# Dressing a Minibinder for a Mixed Surface on a DUF1330 Protein

This site asks one small protein to solve two chemical problems at once. Part of the surface is a pair of helices showing greasy and amide side chains. Beside it run loops rich in proline and glycine, where much of what a partner can grip is bare backbone. A binder needs bulk for the first and well-placed polar groups for the second.

The target is a DUF1330 domain-containing protein from Roseivirga, and the binder is a 70-residue minibinder of three helices. Every structure and every effect on binding described here is computed from models; none has been tested in the laboratory.

Target sequence: MHINPTPEQQQQFMKMPDLGPVFMINMLKFKTDGLAKYQAYMKAVAPLIAEVGAELVWSGQPLSILIGPTDETLWDAVLIVKYPNKMALAQLGGHPDYPGHLRTDALVDSRLIATTELSLL

Starting binder: MNFEELSKEEKADIFIRYFLRDYEANYGEALTDEAIEILKDALYDFIDDLSDEEADEYIKEYLKKQAKKN

Predicted structure:
């Protein structure tokens, strides 16, 4: 059960160099009725995401695990939110209106991975 | 003391104090001392990069929201 970052994970993230845009990869497992609760969270957080210059780039509903452990359960949603820089993510996290309780109430588990662009071609 | 009479640095100090409180409350965890110092430095740099007028506007709006949270 992983919903909020630990103090050590926060420190590790803050020590990371600022490399420009940050793409936050969310993988979510919902509680019963958790989709509706997460949609309420997204509605509440959307103006704050816009305020810090962030953008919901993509959201998807997983269909199946094509490659992976046979006993693994499917994530319920996957999202990518682009932040213009690391400070924008911090500003969202420190926003006085940030509706964190709505997110916590929706989820039984999650992953949140900070990424930067990688050129593979 | 009147907000308009404060220096930009004094305004930033007030802003950062409330920001750190909100940040810890929003995540439900205290930050490490090292994380606090890194975040403070980043917040000072952010405010310093704004013009004085932009910094005033930003900090005023942030603090206005603090009054409404009570």
């Amino acid at each position: 059960m992983h919903i909020n970052p630990t103090p050590e994970q926060q420190q590790q993230f803050m020590k990371m160099p600022d490399l420009g845009p940050v793409f936050m990869i969310n993988m979510l497992k919902f509680k019963t009725d958790g989709l509706a609760k997460y949609q309420a969270y997204m509605k509440a957080v959307a103006p704050l995401i816009a305020e810090v210059g962030a953008e919901l780039v993509w959201s998807g509903q997983p269909l199946s695990i094509l490659i992976g452990p046979t006993d693994e359960t499917l994530w319920d949603a996957v999202l990518i939110v682009k932040y213009p820089n690391k400070m924008a993510l911090a500003q969202l996290g420190g926003h006085p209106d940030y509706p964190g309780h709505l997110r916590t109430d929706a989820l039984v588990d999650s992953r949140l991975i900070a990424t930067t662009e990688l050129s593979l071609l | 003391m009147n907000f308009e009479e404060l220096s930009k640095e004094e305004k930033a100090d007030i802003f950062i104090r409330y920001f750190l409180r909100d940040y810890e409350a929003n995540y439900g965890e205290a930050l490490t001392d090292e994380a606090i110092e890194i975040l403070k430095d980043a917040l000072y740099d952010f405010i310093d990069d704004l013009s004085d007028e932009e910094a005033d506007e930003y900090i005023k709006e942030y603090l206005k929201k603090q009054a409404k949270k009570n």

On the target, Met14, Met87 and Ala90 supply greasy surface, Gln10, Gln11 and Gln91 supply amides, and Lys15 and Glu51 carry charge. The loops bring Pro5, Pro7 and the stretch from His95 to Tyr98. Each step alters the best design so far, which I call the reference.

## F19M/Y27M/Y62I

We begin with three aromatic residues on the binder. Phe19 packs against target Gln91 and Gly94, Tyr27 against Pro5 and Gly93, and Tyr62 hydrogen-bonds to the backbone of Gly94 while resting on Pro96. The changes are F19M, Y27M and Y62I.

The triple change ranks far worse, so the reference stays. None of the three new side chains has a dependable position in the model. Losing three rings and a hydroxyl together may be too much, but we can't divide the blame.

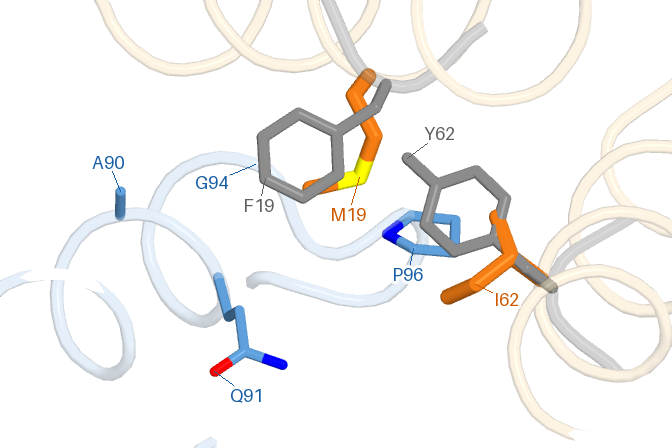
F19M and Y62I near target residues Ala90, Gln91, Gly94 and Pro96, with the old side chains gray, the new ones orange and the target blue. Each close-up shows one of several predicted models, with close polar atoms joined by dashes; some don't hold up in repeat predictions, and the text doesn't count them.

## F19S/E29D/I38V

Phe19 is altered again, now to serine. Alongside it, Glu29, which sits in a loop against target Pro7, becomes aspartate, and Ile38, which covers Met14 and Lys15 from helix 2, becomes valine.

Computed binding goes far down, and the reference is unchanged. Again the model can't place the new residues reliably. Serine is small and polar where a large ring was, a plausible cause, though the other two changes share the step.

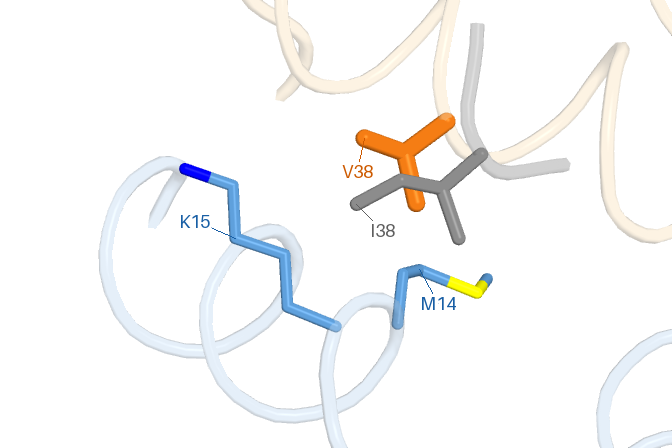
I38V beside target residues Met14 and Lys15.

## D22H/Q66L

Asp22, on helix 1, packs on target Pro96. Gln66, on helix 3, only grazes that same proline. The changes are D22H and Q66L.

This pair ranks better and becomes the new reference. His22 touches Gly94 and Pro96 and hydrogen-bonds to the backbone of His95, while Leu66 now packs on Pro96. There is a price: Asn26 and Lys65 each lose a hydrogen bond to His95, and Leu31 leaves Met14. More nonpolar contact with proline may explain the gain, which belongs to the pair.

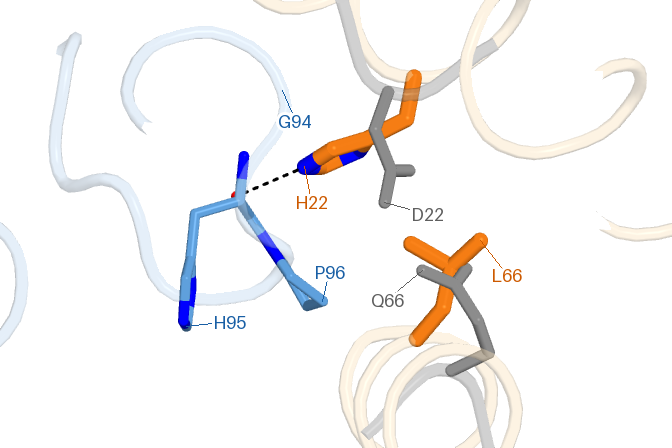
D22H and Q66L around target residues Gly94, His95 and Pro96.

## Y62R

Here is a single change at Tyr62, still bonded to the backbone of target Gly94 and packed on Pro96. Arginine is long and positively charged, and target Glu51 is nearby.

Y62R is predicted to be very harmful, and we keep the reference. Yet Arg62 forms a salt bridge with Glu51 and still touches Pro96, and binder Lys65 gains one with Asp97. What disappears is the bond to Gly94, along with the contacts of His22 with Pro96 and Phe46 with Met87. The new charge pairs apparently don't repay those losses.

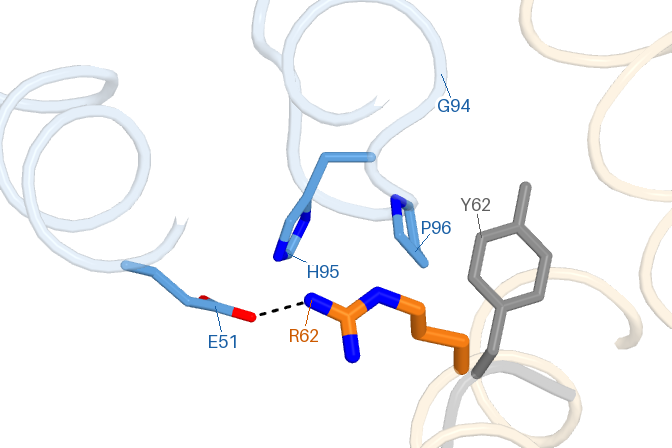
Y62R with target residues Glu51, Gly94, His95 and Pro96.

## I38Q

Ile38 packs on target Met14 and Lys15. I38Q swaps its greasy chain for a polar one of moderate length.

The change is predicted to be harmless, ranking level with the reference, which we retain. Gln38 touches the same two residues. Perhaps the chain's reach matters more here than its greasiness.

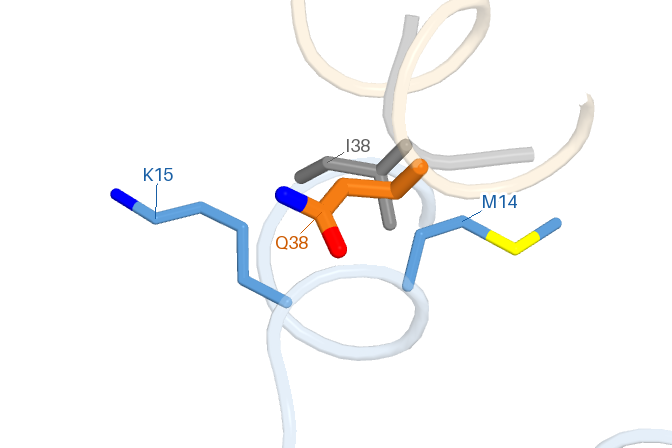
I38Q against target residues Met14 and Lys15.

## A30V

Ala30 lies in the loop after helix 1, just within reach of target Pro7. A30V adds a little bulk.

Nothing much moves: the variant ranks about even, and the reference carries on. Val30 makes the same marginal contact with Pro7, so the extra carbon atoms seem to find little to cover.

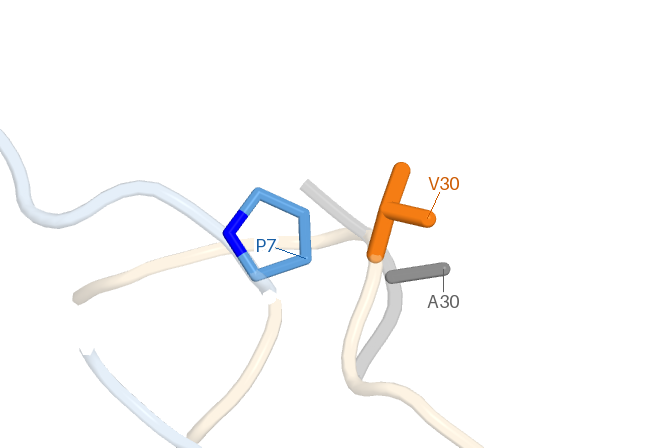
A30V near target residue Pro7.

## A35I/A42G/K69E

Three changes come together. Ala35 packs on target Gln11 and becomes isoleucine. Ala42 skims Met87 and becomes glycine. Lys69 packs on Pro96 and Asp97, with a salt bridge to Asp97, and becomes glutamate.

The set ranks worse and is not adopted. Ile35 actually gains ground, reaching Gln11, Met14 and Lys15. Glu69, however, loses the salt bridge and hardly meets Pro96, and His22 lets go of both Pro96 and the His95 backbone. Placing a negative charge near Asp97 is a likely fault, but the step doesn't isolate it.

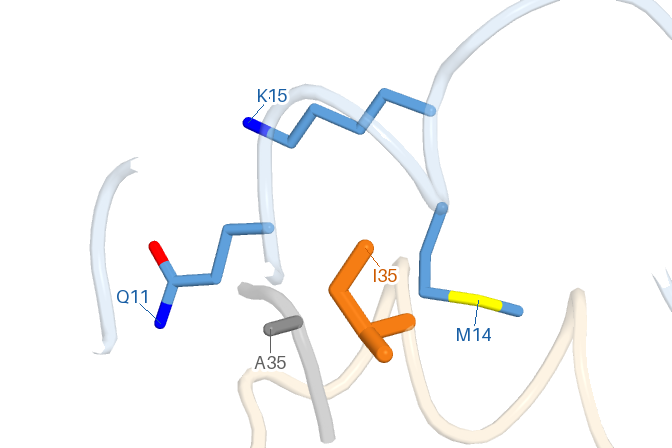
A35I with target residues Gln11, Met14 and Lys15.

## Y23W

Tyr23 is the busiest residue on helix 1. It hydrogen-bonds to target Gln10 and packs on Gln10, Met14, Ala90, Gly93 and Gly94. Y23W offers a larger ring system.

Computed binding goes down, so tyrosine remains in the reference. Trp23 keeps the hydrogen bond and most of the packing, while neighboring Phe19 loses Gln91. The bigger ring may crowd its neighbor in this setting, although the contacts alone give a thin explanation.

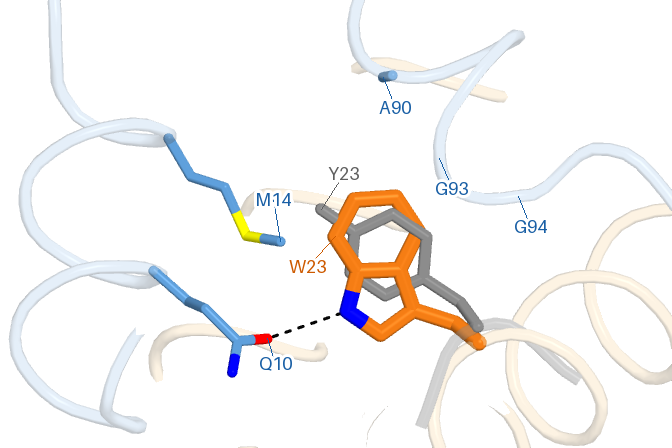
Y23W among target residues Gln10, Met14, Ala90, Gly93 and Gly94.

## E29P/T32S

Both changes sit in the loop between helices 1 and 2. Glu29 packs on target Pro7; Thr32 packs on Pro7 and Gln11 and hydrogen-bonds to Gln11. They become proline and serine.

The pair ranks far worse, leaving the reference in place. Pro29 has no lasting contact with the target, and Ser32 keeps only its hydrogen bond. Serine lacks threonine's methyl group, which fits the lost packing, but either change could be the main problem.

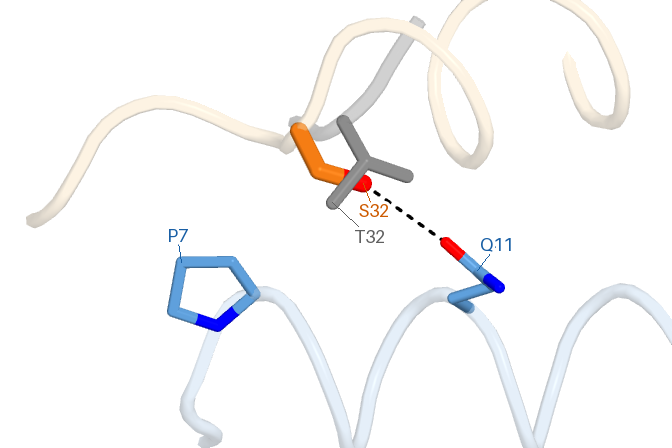
T32S beside target residues Pro7 and Gln11.

## H22N

Position 22 returns, alone this time. His22 packs on target Gly94 and Pro96 and hydrogen-bonds to the backbone of His95. Asparagine is smaller, uncharged and still polar.

H22N ranks better, and Asn22 enters the reference. It gives up the packing but hydrogen-bonds to the backbone of both Gly94 and His95; elsewhere, Lys69 leaves Pro96. A compact amide seems well suited to exposed backbone.

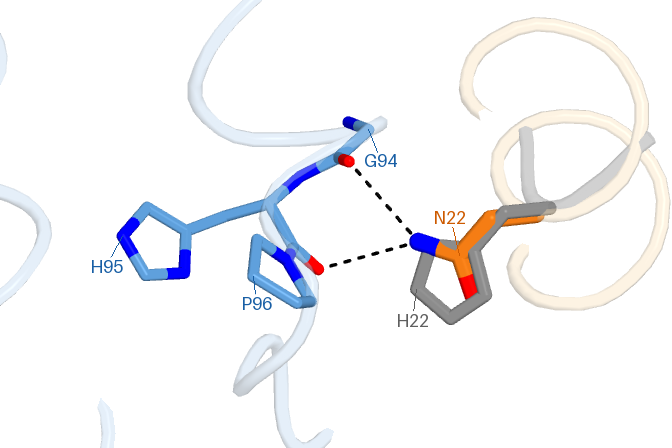
H22N with target residues Gly94, His95 and Pro96.

## Y27M/E29N/A30P

Now three neighbors change. Tyr27 packs on target Asn4, Pro5 and Gly93, Glu29 on Pro7, and Ala30 only brushes Pro7. They become methionine, asparagine and proline.

With these changes computed binding goes up, and all three are carried forward. Met27 holds Pro5 and Gly93 but drops Asn4. Asn29 keeps Pro7 and adds a hydrogen bond to the backbone of Pro5, while Pro30 stays marginal. The new polar contact is an attractive reason, though the credit is shared.

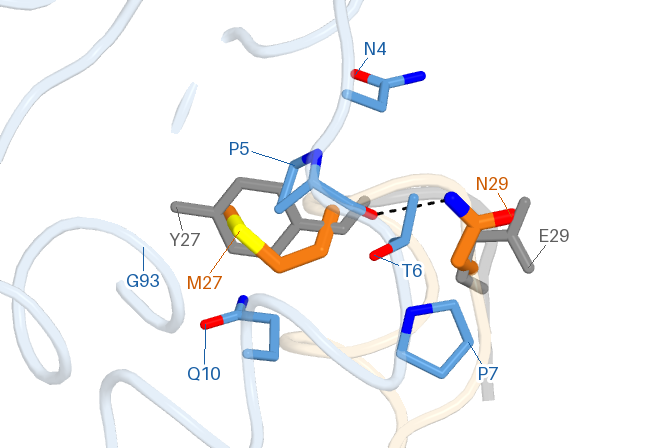
Y27M and E29N near target residues Asn4, Pro5, Thr6, Pro7, Gln10 and Gly93.

## Y58M/Y62T

Two helix 3 tyrosines are altered. Tyr58 lightly touches target Gln91, and Tyr62 still bonds to the Gly94 backbone and packs on Pro96. The changes are Y58M and Y62T.

The double change ranks far worse and goes no further. Neither new residue keeps a stable contact with the target. Threonine has a hydroxyl but is much smaller than tyrosine, so it may simply fall short.

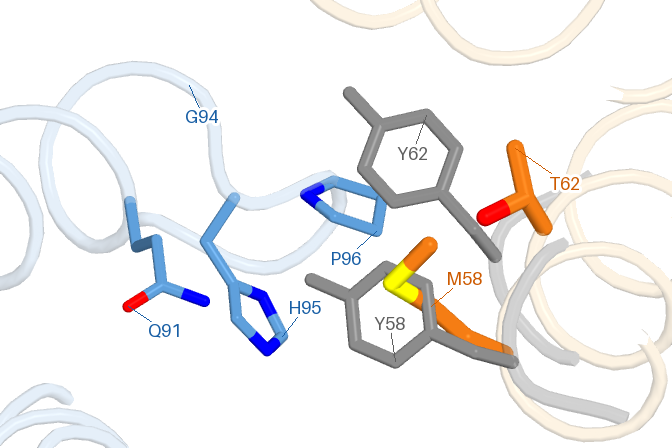
Y62T and Y58M with target residues Gln91, Gly94, His95 and Pro96.

## F19V

Phe19 now gets a test of its own. It packs on target Gln91 and Gly94, and F19V keeps it greasy but trims it.

That single change is predicted to be very harmful, so phenylalanine stays. Val19 scarcely reaches Gly94. Nearby, Asn22 trades its two backbone hydrogen bonds for packing on Gly94, and Met27 leaves Gly93, even as Lys65 gains a salt bridge with Glu51. Being greasy is evidently not enough; size appears to count.

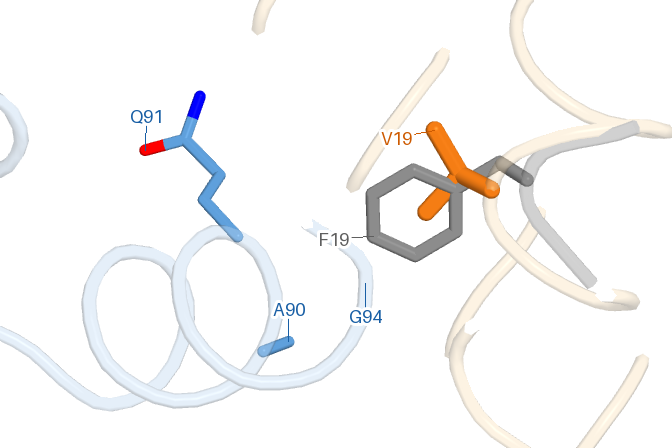
F19V beside target residues Ala90, Gln91 and Gly94.

## Y23W/A35G

Tryptophan comes back at 23, in a reference that has changed around it. Tyr23 has the same contacts as before, and Ala35 packs on target Gln11. The changes are Y23W and A35G.

This time the result is level, and the reference holds. Trp23 keeps Gln10, Met14, Ala90 and Gly93, while Gly35 barely meets Gln11 and Met14. Asn26 gains the His95 backbone, but Leu43 loses Met87 and Lys65 loses its salt bridge with Asp97. Gains and losses may roughly cancel.

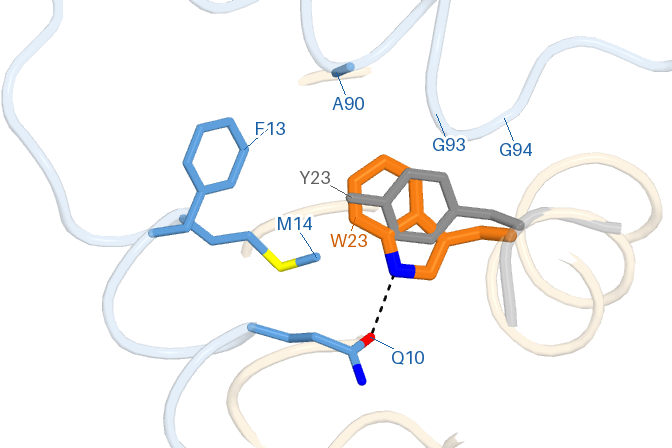
Y23W with target residues Gln10, Phe13, Met14, Ala90, Gly93 and Gly94.

## Y23W/A42M/L66D

The same tryptophan arrives with different partners. Tyr23 is as before, Ala42 barely meets target Met87, and Leu66 packs on Pro96. The changes are Y23W, A42M and L66D.

The trio ranks better and becomes the reference. Trp23 adds Phe13 to its contacts, Met42 packs on Lys86 and Met87, and Asp66 remains on Pro96. Asn26 bonds to the His95 backbone, and Pro30, through its own backbone, to Gln10. Asn22 loses both backbone hydrogen bonds. Methionine's longer greasy chain probably helps, but no variant separates the three.

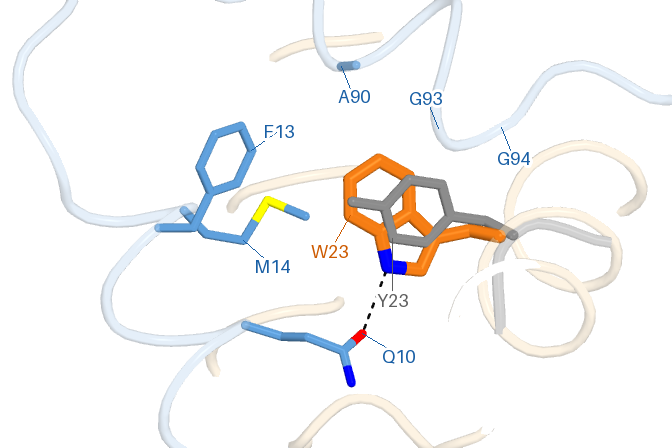
Y23W among target residues Gln10, Phe13, Met14, Ala90, Gly93 and Gly94.

## F19L/W23L/N29H

Two rings on helix 1 become leucines: Phe19, on target Gln91 and Gly94, and Trp23, which hydrogen-bonds to Gln10 and packs from Phe13 to Gly94. In the loop, Asn29, bonded to the Pro5 backbone and touching Pro7, becomes histidine.

The set ranks far worse, and the reference stands. Leu19 keeps only Gly94 and Leu23 only Gly93, whereas His29 retains its contacts and adds Thr6. Lost aromatic surface is the likelier cause.

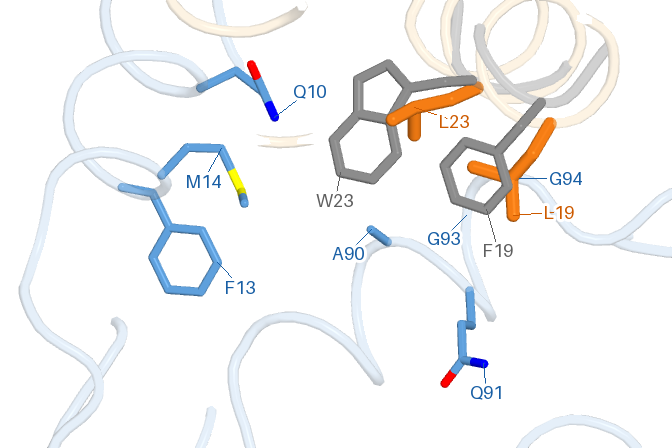
W23L and F19L with target residues Gln10, Phe13, Met14, Ala90, Gln91, Gly93 and Gly94.

## M27L/L39A

Met27 packs on target Pro5, Gln10 and Gly93, and Leu39 on Met14. Both are trimmed or reshaped, as M27L and L39A.

Together they are predicted to be harmless, with no gain to carry forward. Leu27 keeps only Pro5, and Ala39 still touches Met14. Phe19 picks up Ala90 and Ile38 picks up Lys15, which may offset the loss.

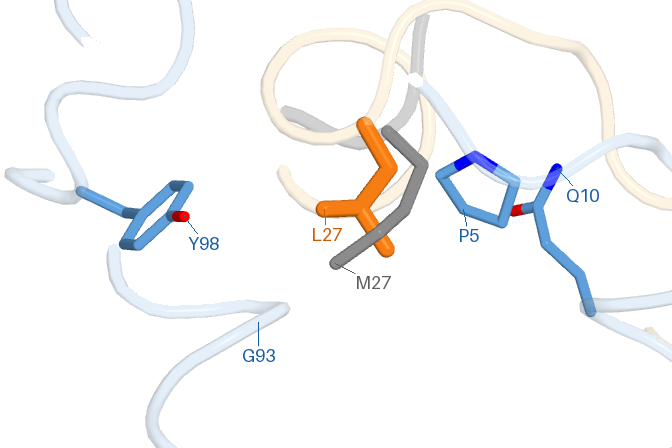
M27L near target residues Pro5, Gln10, Gly93 and Tyr98.

## A35E/L43E/D66E

Three glutamates go in. Ala35 packs on target Gln11, Leu43 on Met87, and Asp66 on Pro96. The changes are A35E, L43E and D66E.

They rank worse, and the reference is kept. Glu35 hydrogen-bonds to Gln10 and the Gln11 backbone, and Glu43 to Gln91, but Met87 loses its leucine, Glu66 hardly touches Pro96, and Trp23 gives up its bond to Gln10. Extra hydrogen bonds don't seem to compensate, perhaps because charge sits poorly beside a greasy methionine.

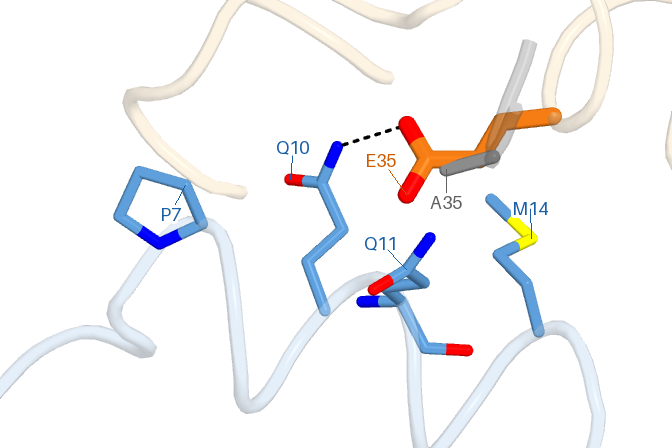
A35E with target residues Pro7, Gln10, Gln11 and Met14.

## Y62R, on the newer reference

The arginine change is tried again on the altered background. Tyr62 still bonds to the Gly94 backbone and packs on target Pro96.

Y62R ranks worse here too, so Tyr62 is retained. Arg62 gains plenty: a salt bridge with Glu51, a hydrogen bond to the Gln91 backbone, and packing on His95 and Pro96. Asn22 even recovers its bond to Gly94. The contact list alone would not predict this loss; the missing aromatic ring is one possible reason.

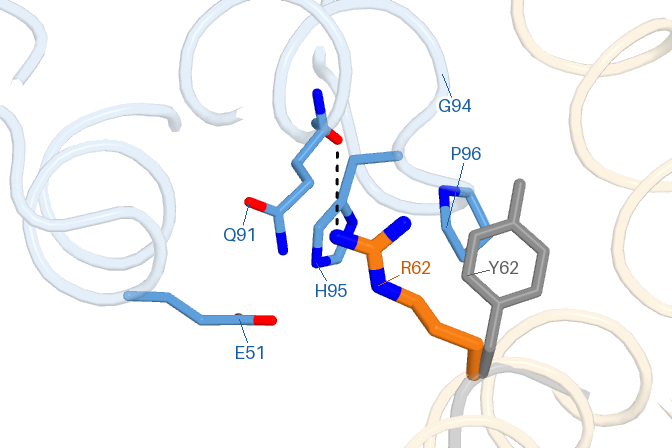
Y62R with target residues Glu51, Gln91, Gly94, His95 and Pro96.

## The design that stands

The best design overall is the one carrying Y23W/A42M/L66D on top of the earlier accepted changes. It ranks far better than the start, from which it differs by D22N, Y23W, Y27M, E29N, A30P, A42M and Q66D.

Final binder: MNFEELSKEEKADIFIRYFLRNWEANMGNPLTDEAIEILKDMLYDFIDDLSDEEADEYIKEYLKKDAKKN

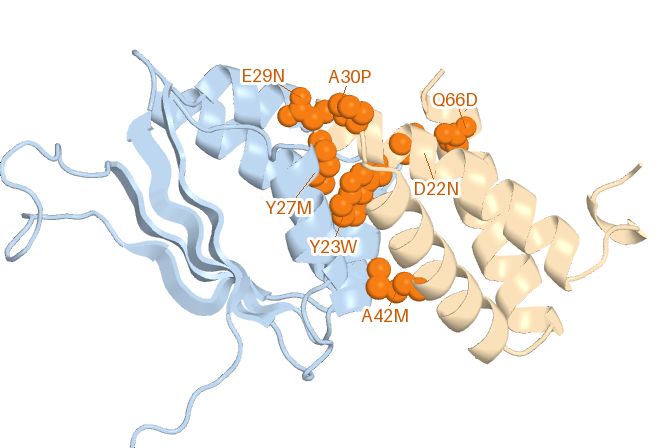
The whole final complex, with the target pale blue, the binder pale orange and the side chains that differ from the start shown as orange spheres.

## What this target wants from a binder

The predictions favor large aromatic residues at two binder positions above all. Phe19 covers target Gln91 and Gly94, and valine alone is costly there. Tyr62 joins the Gly94 backbone to Pro96, and arginine alone fails twice, even with a salt bridge to Glu51. Position 23 also favors an aromatic that can bond to Gln10, but the choice between tyrosine and tryptophan depends on the surroundings.

Near the loops, compact polar side chains look useful. Asparagine at 22 beats histidine in a direct comparison, though its backbone bonds later vanish from the best model. Asparagine at 29 reaches the Pro5 backbone, but its benefit is tied to Met27 and Pro30. Keeping Thr32 against Pro7 and Gln11 is sensible, with less certainty.

Along helix 2, Met42 and Leu43 offer greasy cover for Met87, a preference drawn only from combined changes. Position 38 is forgiving, accepting glutamine in place of isoleucine.

What the predictions advise against is shrinking the key aromatics, and trusting a new salt bridge or hydrogen bond to pay for lost shape. Adding negative charge at 43 or 69 also looks risky, although neither was tested alone.